The starting design is a 126-residue nanobody against a toxin from Alteromonadaceae. All structures and binding outcomes here come from computation, and none has been measured.

Target sequence: MVTKFRVSKAAANDLYEIGVYTEEYWGKEQRNNYLDDLESRFIELANDANSALAIPRNDIKWGCFSSNVNKHMIVFRKFKYGIRIIRVLHQSMDIVRQLQ

Starting design: QVQLVESGGGLVQPGGSLRLSCAASGFSSRIFPLLTLGWFRQAPGQGLEAVAAIRGVTLTTYYADSVKGRFTISRDNSKNTLYLQMNSLRAEDTAVYYCAAVVLLRSVSSDEFEYWGQGTLVTVSS

The predicted pose of the binder on its target:
Amino acid sequence: MVTKFRVSKAAANDLYEIGVYTEEYWGKEQRNNYLDDLESRFIELANDANSALAIPRNDIKWGCFSSNVNKHMIVFRKFKYGIRIIRVLHQSMDIVRQLQ
Amino acid sequence: QVQLVESGGGLVQPGGSLRLSCAASGFSSRIFPLLTLGWFRQAPGQGLEAVAAIRGVTLTTYYADSVKGRFTISRDNSKNTLYLQMNSLRAEDTAVYYCAAVVLLRSVSSDEFEYWGQGTLVTVSS
Repeated sequence: MVTKFRVSKAAANDLYEIGVYTEEYWGKEQRNNYLDDLESRFIELANDANSALAIPRNDIKWGCFSSNVNKHMIVFRKFKYGIRIIRVLHQSMDIVRQLQ
Repeated sequence: QVQLVESGGGLVQPGGSLRLSCAASGFSSRIFPLLTLGWFRQAPGQGLEAVAAIRGVTLTTYYADSVKGRFTISRDNSKNTLYLQMNSLRAEDTAVYYCAAVVLLRSVSSDEFEYWGQGTLVTVSS
């Protein structure tokens, strides 16, 4: 069975904003590399749901997990098919407010 | 409410050309540019074959060896539309062609695509 990741609408919007910001400050090449790094982490998390990279975050919401990449935190939930990416937030953001 | 709708299929003689379009609705202007978009085809009695894909953001393209130099994939993010220009058509290009989409993915495997159109029939025959 191939495990998968799926990107929620909110997480897609987060990725769009990350792409715009990264390109503005560091150019297209760095933007592409960073989005690739995030995608690689999504794949890694989907393939190993018990990974040390997945930190339980029931303090945010029951059943949530997080994983950090550079200055961003991936918030996701686990499912039979793999994972669903809920948000990709900058570490300086108020996580509780952003998930409201 | 996401919908992909193909158009432009039909009957054409060998050596002819067709241009397929795929209109996407239900995606915001922020999400559509992130989509990897692809064309797949299925001939009678065959499995799905990846024909061409264009990655979101980077715009990197993929072409099956059987169509390289003859087919061109393109997209217009302002119109939420994907295109496939098919030139020098051959009988073996006869198939139902499907538009497909997924948020971020470097792969062209059909089982990784989330959204699918209904398909448009292309028949190449004398």

Numbering runs sequentially along each chain, without an antibody scheme. In CDR1, Arg30, Ile31 and Leu34 meet the target helix bearing Ala12, Tyr16 and Glu17. In CDR2, Arg55, Val57 and Thr58 face the target's helical stretch from Arg31 to Glu39. CDR3 reaches both regions and the target strand from Lys4 to Val7. Each step mutates the current lead, the best binder design so far.

## Step 1: Positions 55 and 104

Arg55 to Phe replaces a residue salt-bridged to target Asp36 and Glu39, and Leu104 to Pro replaces one resting on target Leu15. Predicted affinity following these mutations turns out far lower. No reliable pose emerges; lost charge pairing, a distorted CDR3 or both could be responsible.

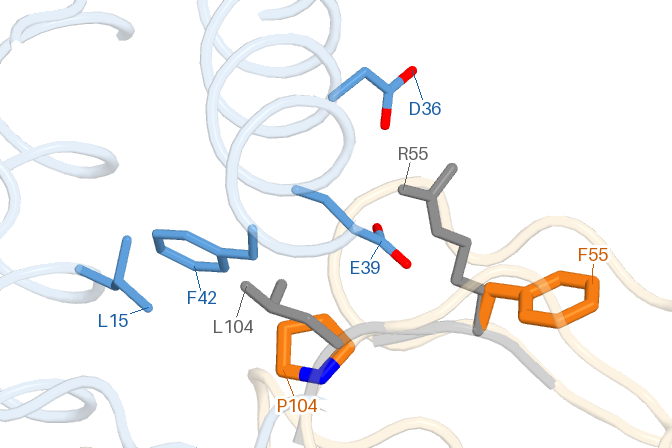
Arg55 to Phe and Leu104 to Pro overlaid on the earlier pose, with old side chains gray, new ones orange, and target Leu15, Asp36, Glu39 and Phe42 blue. In every panel, a dashed line is a polar contact in that particular model; the text goes by what most predictions agree on, which may be fewer bonds.

## Step 2: Positions 57 and 106

Val57 to Leu enlarges a contact with target Arg31 and Leu35. Arg106 to Leu removes a side chain bonded to target Glu39 and Ser40. Carrying both, the binder is predicted to bind worse than the current lead. Its placement is uncertain, but leucine cannot pair with glutamate, a plausible cost.

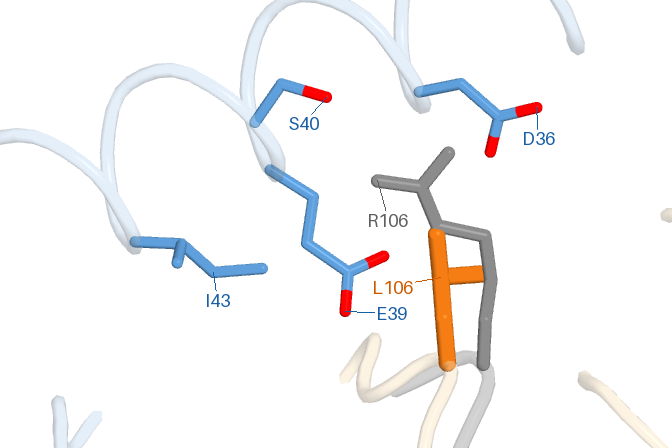
Arg106 to Leu beside target Asp36, Glu39, Ser40 and Ile43.

## Step 3: Positions 103 and 105

Val103 to Trp and Leu105 to Asp alter residues lying against target Val7 and Phe5, respectively. The binder ends up with far worse predicted binding. It has no dependable pose, so crowding by tryptophan and burial of aspartate's charge are only possibilities.

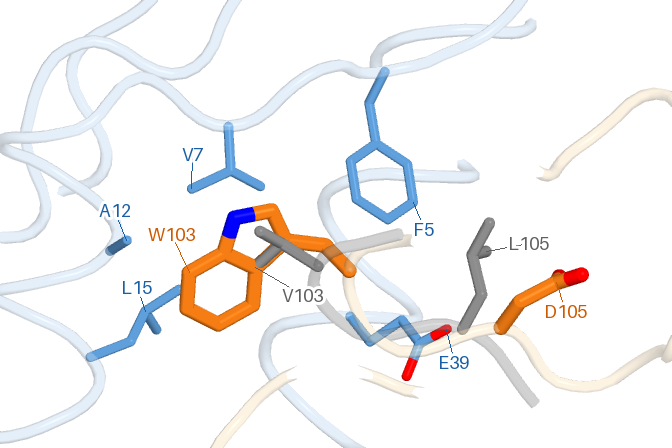
Val103 to Trp and Leu105 to Asp overlaid on the earlier pose, near target Phe5, Val7 and Glu39.

## Step 4: Positions 58 and 112

Thr58 to Arg changes a contact with target Asn32, and Glu112 to Tyr changes a residue grazing target Arg6. Introduced into the current lead, they produce a predicted gain in binding, and both carry forward.

Arg58 keeps the Asn32 contact, forms salt bridges with target Glu29 and Asp36, and hydrogen-bonds to target Asn33. Tyr112 lies against target Val2 and Lys4. Either the charge pairing or the aromatic packing could explain the gain.

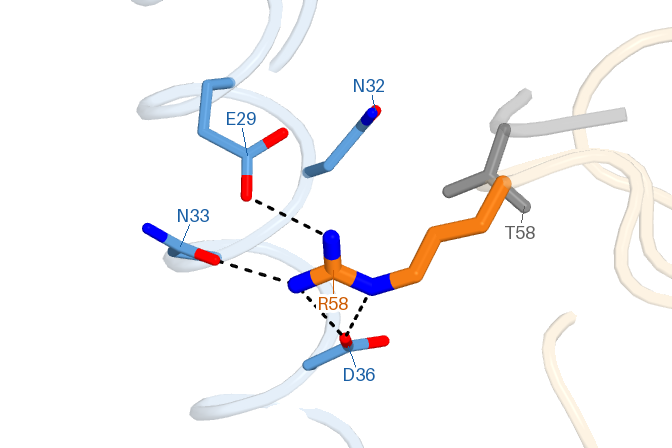
Thr58 to Arg beside target Glu29, Asn32, Asn33 and Asp36.

## Step 5: Positions 30 and 111

Arg30 to Met replaces a residue that leans on target Tyr16 and pairs with Glu17. Asp111 to Tyr alters one with a backbone hydrogen bond to target Lys4. The computed verdict on binding is strongly unfavorable. Methionine cannot keep the salt bridge, but without a trustworthy pose the cause stays open.

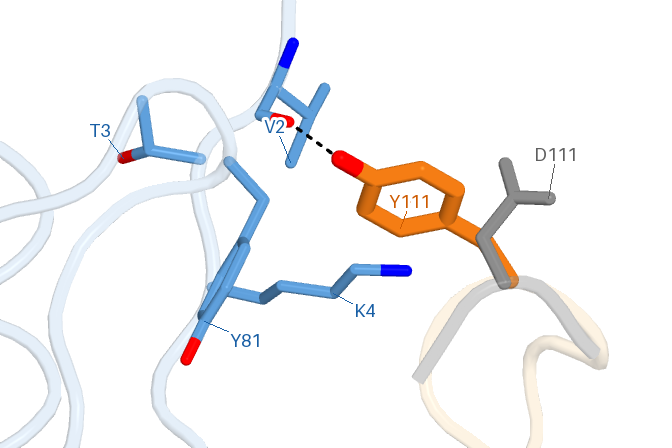
Asp111 to Tyr beside target Val2, Thr3, Lys4 and Tyr81.

## Step 6: Positions 31 and 103

Ile31 to Thr and Val103 to Pro change nonpolar contacts with target Ala12 and Val7, respectively. Modelled affinity turns out far lower, and the pose is unresolved. Proline may bend CDR3 away from the strand, though threonine's share is unknown.

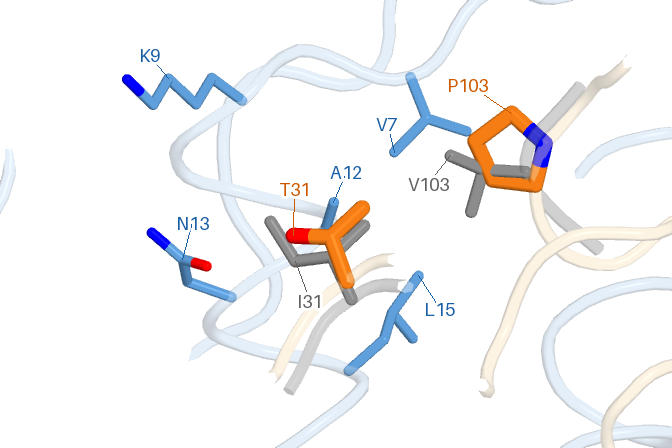
Ile31 to Thr and Val103 to Pro near target Val7, Lys9 and Ala12.

## Step 7: Position 58

Arg58 to Asn shortens the side chain spanning target Glu29, Asn32, Asn33 and Asp36. Carrying it, the binder is expected to bind like the current lead, which stays. Asn58 only brushes target Asn32, while binder Val57 gains a backbone hydrogen bond to target Arg31. The salt bridges look dispensable, hinting that Tyr112 matters in step 4.

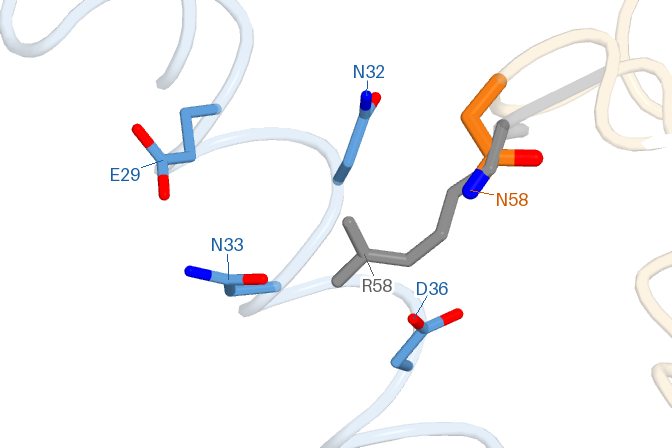
Arg58 to Asn beside target Glu29, Asn32, Asn33 and Asp36.

## Step 8: Positions 58 and 105

Arg58 to Lys keeps a positive charge by target Glu29 and Asp36, while Leu105 to Val trims the residue touching target Phe5. The binder ends up with about the same predicted binding, and neither is kept. Lys58 retains arginine's partners except Glu29, and Val105 still reaches Phe5, so both changes appear conservative.

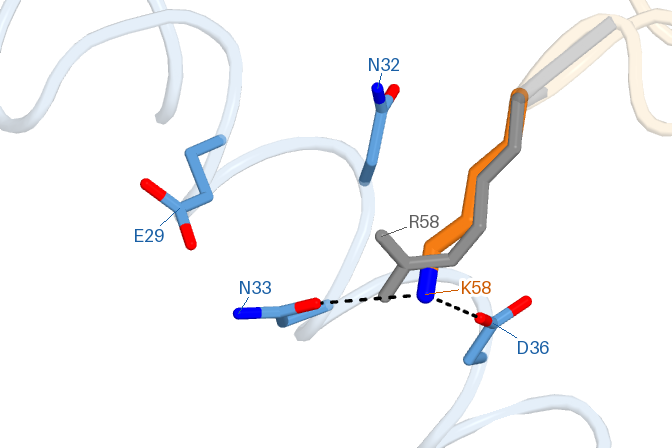
Arg58 to Lys beside target Glu29, Asn32, Asn33 and Asp36.

## Step 9: Positions 30 and 112

Arg30 to Lys changes the partner of target Tyr16 and Glu17, and Tyr112 to Pro removes the ring against target Val2 and Lys4. Together they produce a large loss in predicted binding.

Lys30 keeps both contacts, but Pro112 merely skims target Lys4 and Arg6. Binder Leu105 leaves target Phe5, and Arg106 loses its salt bridge to target Glu39, which binder Leu104 and Leu105 now contact. This suggests that proline rearranges CDR3, although lysine may contribute.

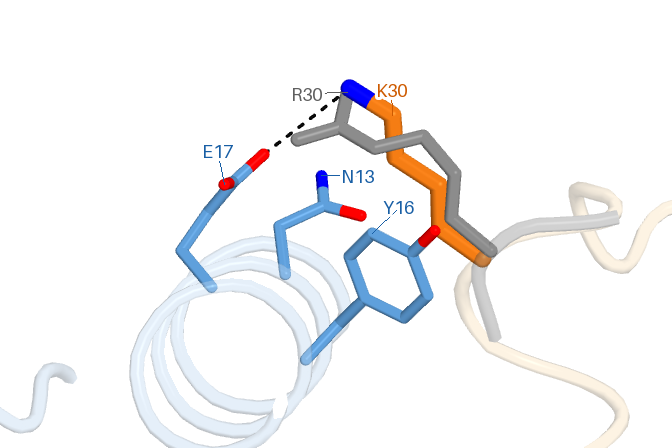
Arg30 to Lys beside target Asn13, Tyr16 and Glu17.

## Step 10: Positions 31 and 109

Ile31 to Glu puts a charge on the residue touching target Ala12, and Ser109 to Ala changes one with no lasting target contact. The predicted effect on binding is favorable, and both join the current lead.

Glu31 still touches Ala12 and forms a salt bridge with target Lys9, which also gains a backbone hydrogen bond from binder Gly26. Ala109 makes no steady contact, so engaging Lys9 is the likelier explanation, though this step cannot separate the two.

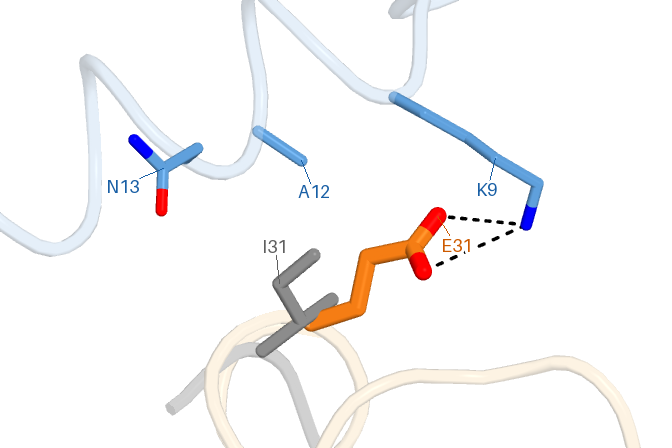
Ile31 to Glu beside target Lys9, Ala12 and Asn13.

## Step 11: Positions 104 and 111

Leu104 to Trp enlarges the residue on target Leu15, and Asp111 to Phe changes the backbone partner of target Lys4. Computed affinity turns out far lower. No credible pose results, but either ring may be too bulky for its site.

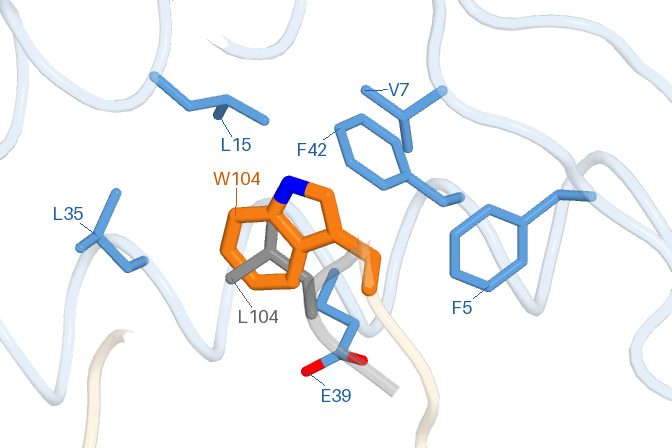
Leu104 to Trp among target Phe5, Val7, Leu15, Leu35, Glu39 and Phe42.

## Step 12: Position 57

Val57 to Phe enlarges a side chain now against target Asn32 and Leu35. Carrying it, the binder is predicted to bind like the current lead, so valine stays. Phe57 reaches target Tyr16, Arg31 and Leu35, while binder Arg106 loses a hydrogen bond to the backbone of target Asp36. The gains and losses may cancel.

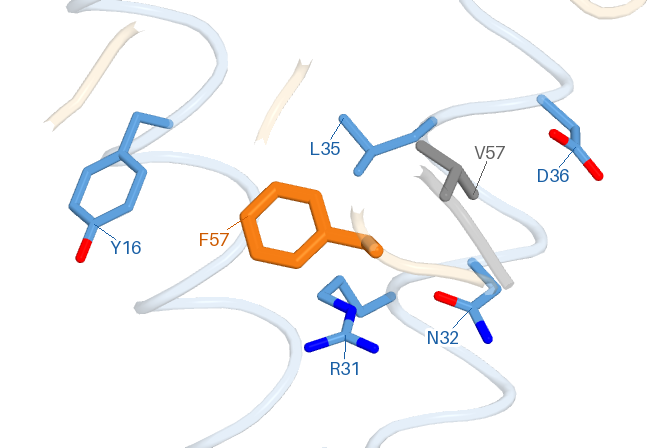
Val57 to Phe beside target Tyr16, Arg31, Asn32 and Leu35.

## Step 13: Position 31

Glu31 to Leu replaces the acid that pairs with target Lys9 and touches Ala12. The binder ends up with worse predicted binding. Leu31 hardly reaches Ala12, and both the salt bridge and binder Gly26's bond to Lys9 disappear, supporting a role for the negative charge.

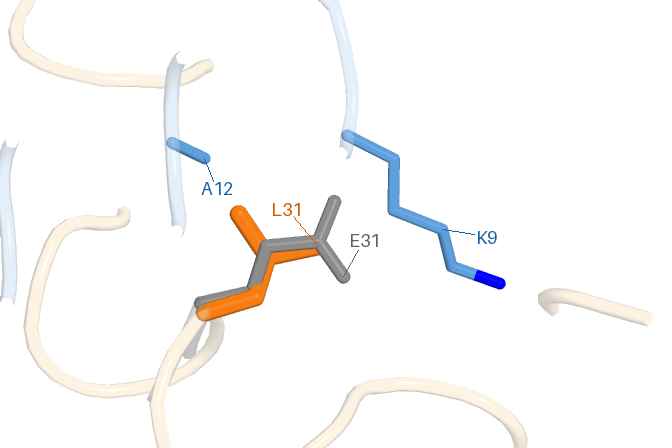
Glu31 to Leu beside target Lys9 and Ala12.

## Step 14: Positions 31 and 104

Glu31 to Ile returns the partner of target Lys9 to its starting identity, and Leu104 to Met changes the contact with target Leu15. Introduced into the current lead, they produce a predicted loss in binding. Ile31 touches Lys9 and Ala12, but the polar bonds to Lys9 go. Met104 adds target Leu35 and Glu39, apparently without compensating.

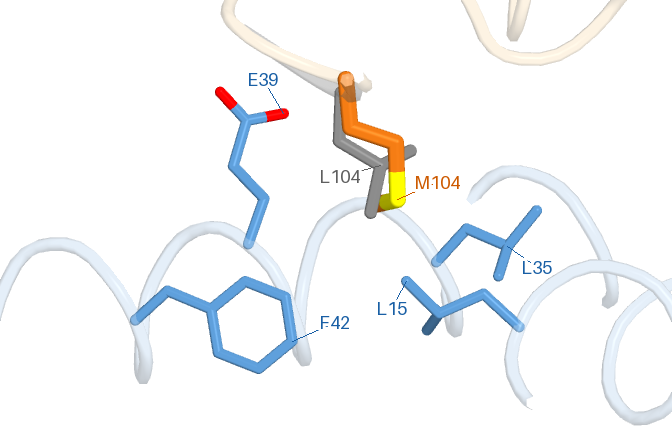
Leu104 to Met beside target Leu15, Leu35, Glu39 and Phe42.

## Step 15: Positions 103 and 112

Val103 to Leu enlarges the residue on target Val7. Tyr112 to Arg replaces one touching target Val2 and Lys4, now with a backbone hydrogen bond to Arg6. The computed call on binding is unfavorable. These contacts all persist and Leu103 adds target Ala12, so they do not explain the loss.

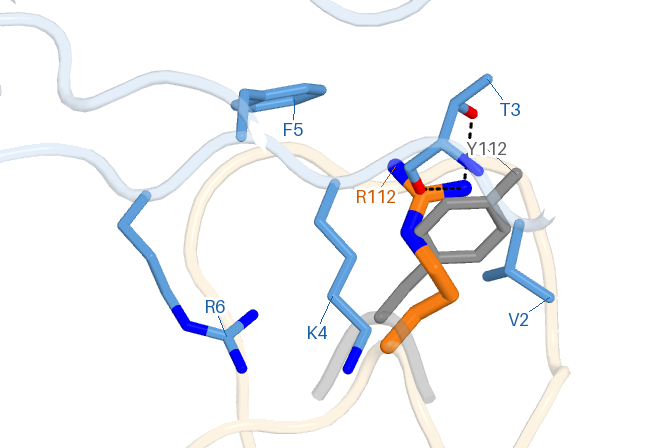
Tyr112 to Arg beside target Val2, Lys4 and Arg6.

## Step 16: Position 34

Leu34 to Lys changes a residue nestled against target Ala12, Leu15 and Tyr16. Predicted affinity turns out far lower. The variant cannot be placed reliably, probably because burying a charge in this hydrophobic patch is costly.

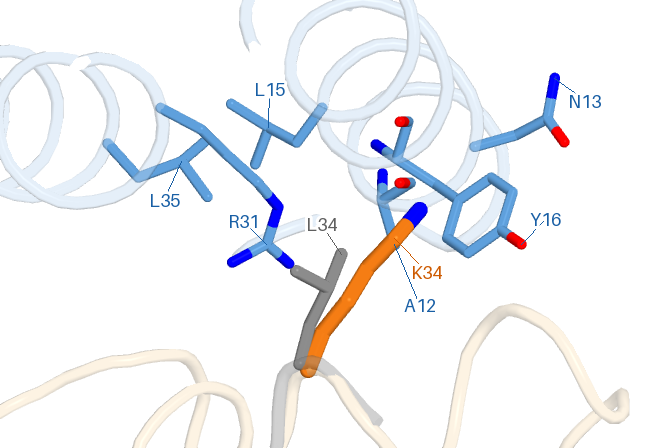
Leu34 to Lys overlaid on the earlier pose, near target Ala12, Leu15, Tyr16 and Leu35.

## Step 17: Position 105

Leu105 to Gly removes the side chain resting on target Phe5. Carrying it, the binder is predicted to bind better than the current lead, and glycine is kept.

Gly105 makes a backbone hydrogen bond to target Glu39, and binder Leu104 shifts from target Leu15 to Phe5 and Glu39. Glycine's flexibility may let the loop settle closer while its neighbor takes over the hydrophobic contact.

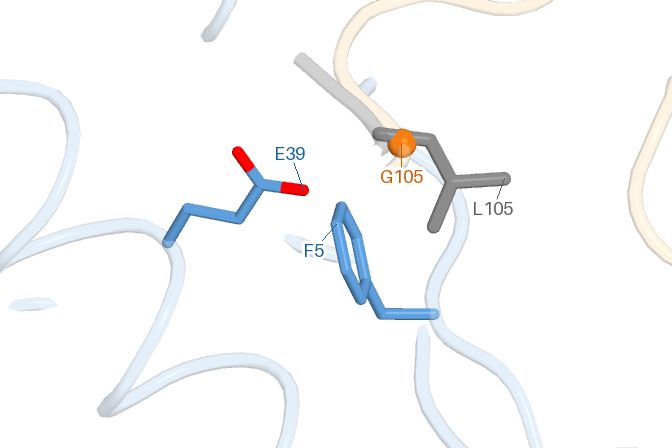
Leu105 to Gly beside target Phe5 and Glu39.

## The resulting design and the target's preferences

The step 17 design ranks best overall, with far better predicted binding than the start. It carries Ile31 to Glu, Thr58 to Arg, Leu105 to Gly, Ser109 to Ala and Glu112 to Tyr.

Final design: QVQLVESGGGLVQPGGSLRLSCAASGFSSREFPLLTLGWFRQAPGQGLEAVAAIRGVRLTTYYADSVKGRFTISRDNSKNTLYLQMNSLRAEDTAVYYCAAVVLGRSVASDYFEYWGQGTLVTVSS

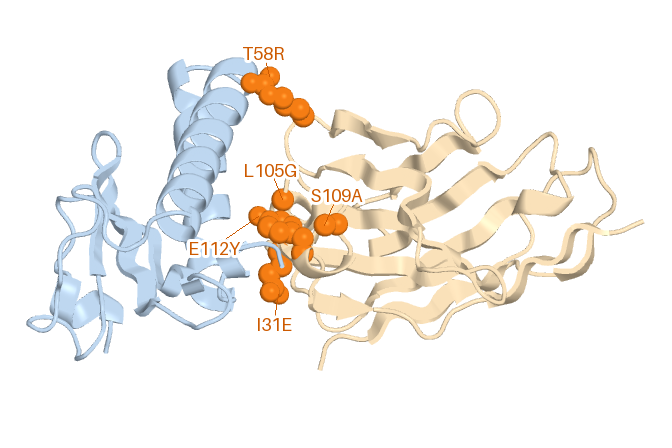
The final complex, with the target pale blue, the binder pale orange, and side chains differing from the start as orange spheres.

The predictions favor a hydrophobic center flanked by matched charges. Binder Leu34 covers target Ala12, Leu15 and Tyr16, Val103 meets target Val7, and Leu104 meets target Phe5 and Phe42, with glycine preferred at 105. Around them, binder Glu31 pairs with target Lys9, Arg30 with target Glu17, and Arg55 and Arg106 with target Asp36 and Glu39. Binder Asp111, Tyr112 and Glu114 line the target strand at Lys4 and Arg6.

Binder positions 57 and 58 look tolerant, accepting phenylalanine at the first and lysine or asparagine at the second. The clearest things to avoid are lysine at 34 and a hydrophobic replacement for Glu31. On the weaker evidence of paired mutations, the predictions also disfavor proline at 103, 104 or 112, bulky aromatics at 103, 104 or 111, and nonpolar replacements for Arg30, Arg55 or Arg106.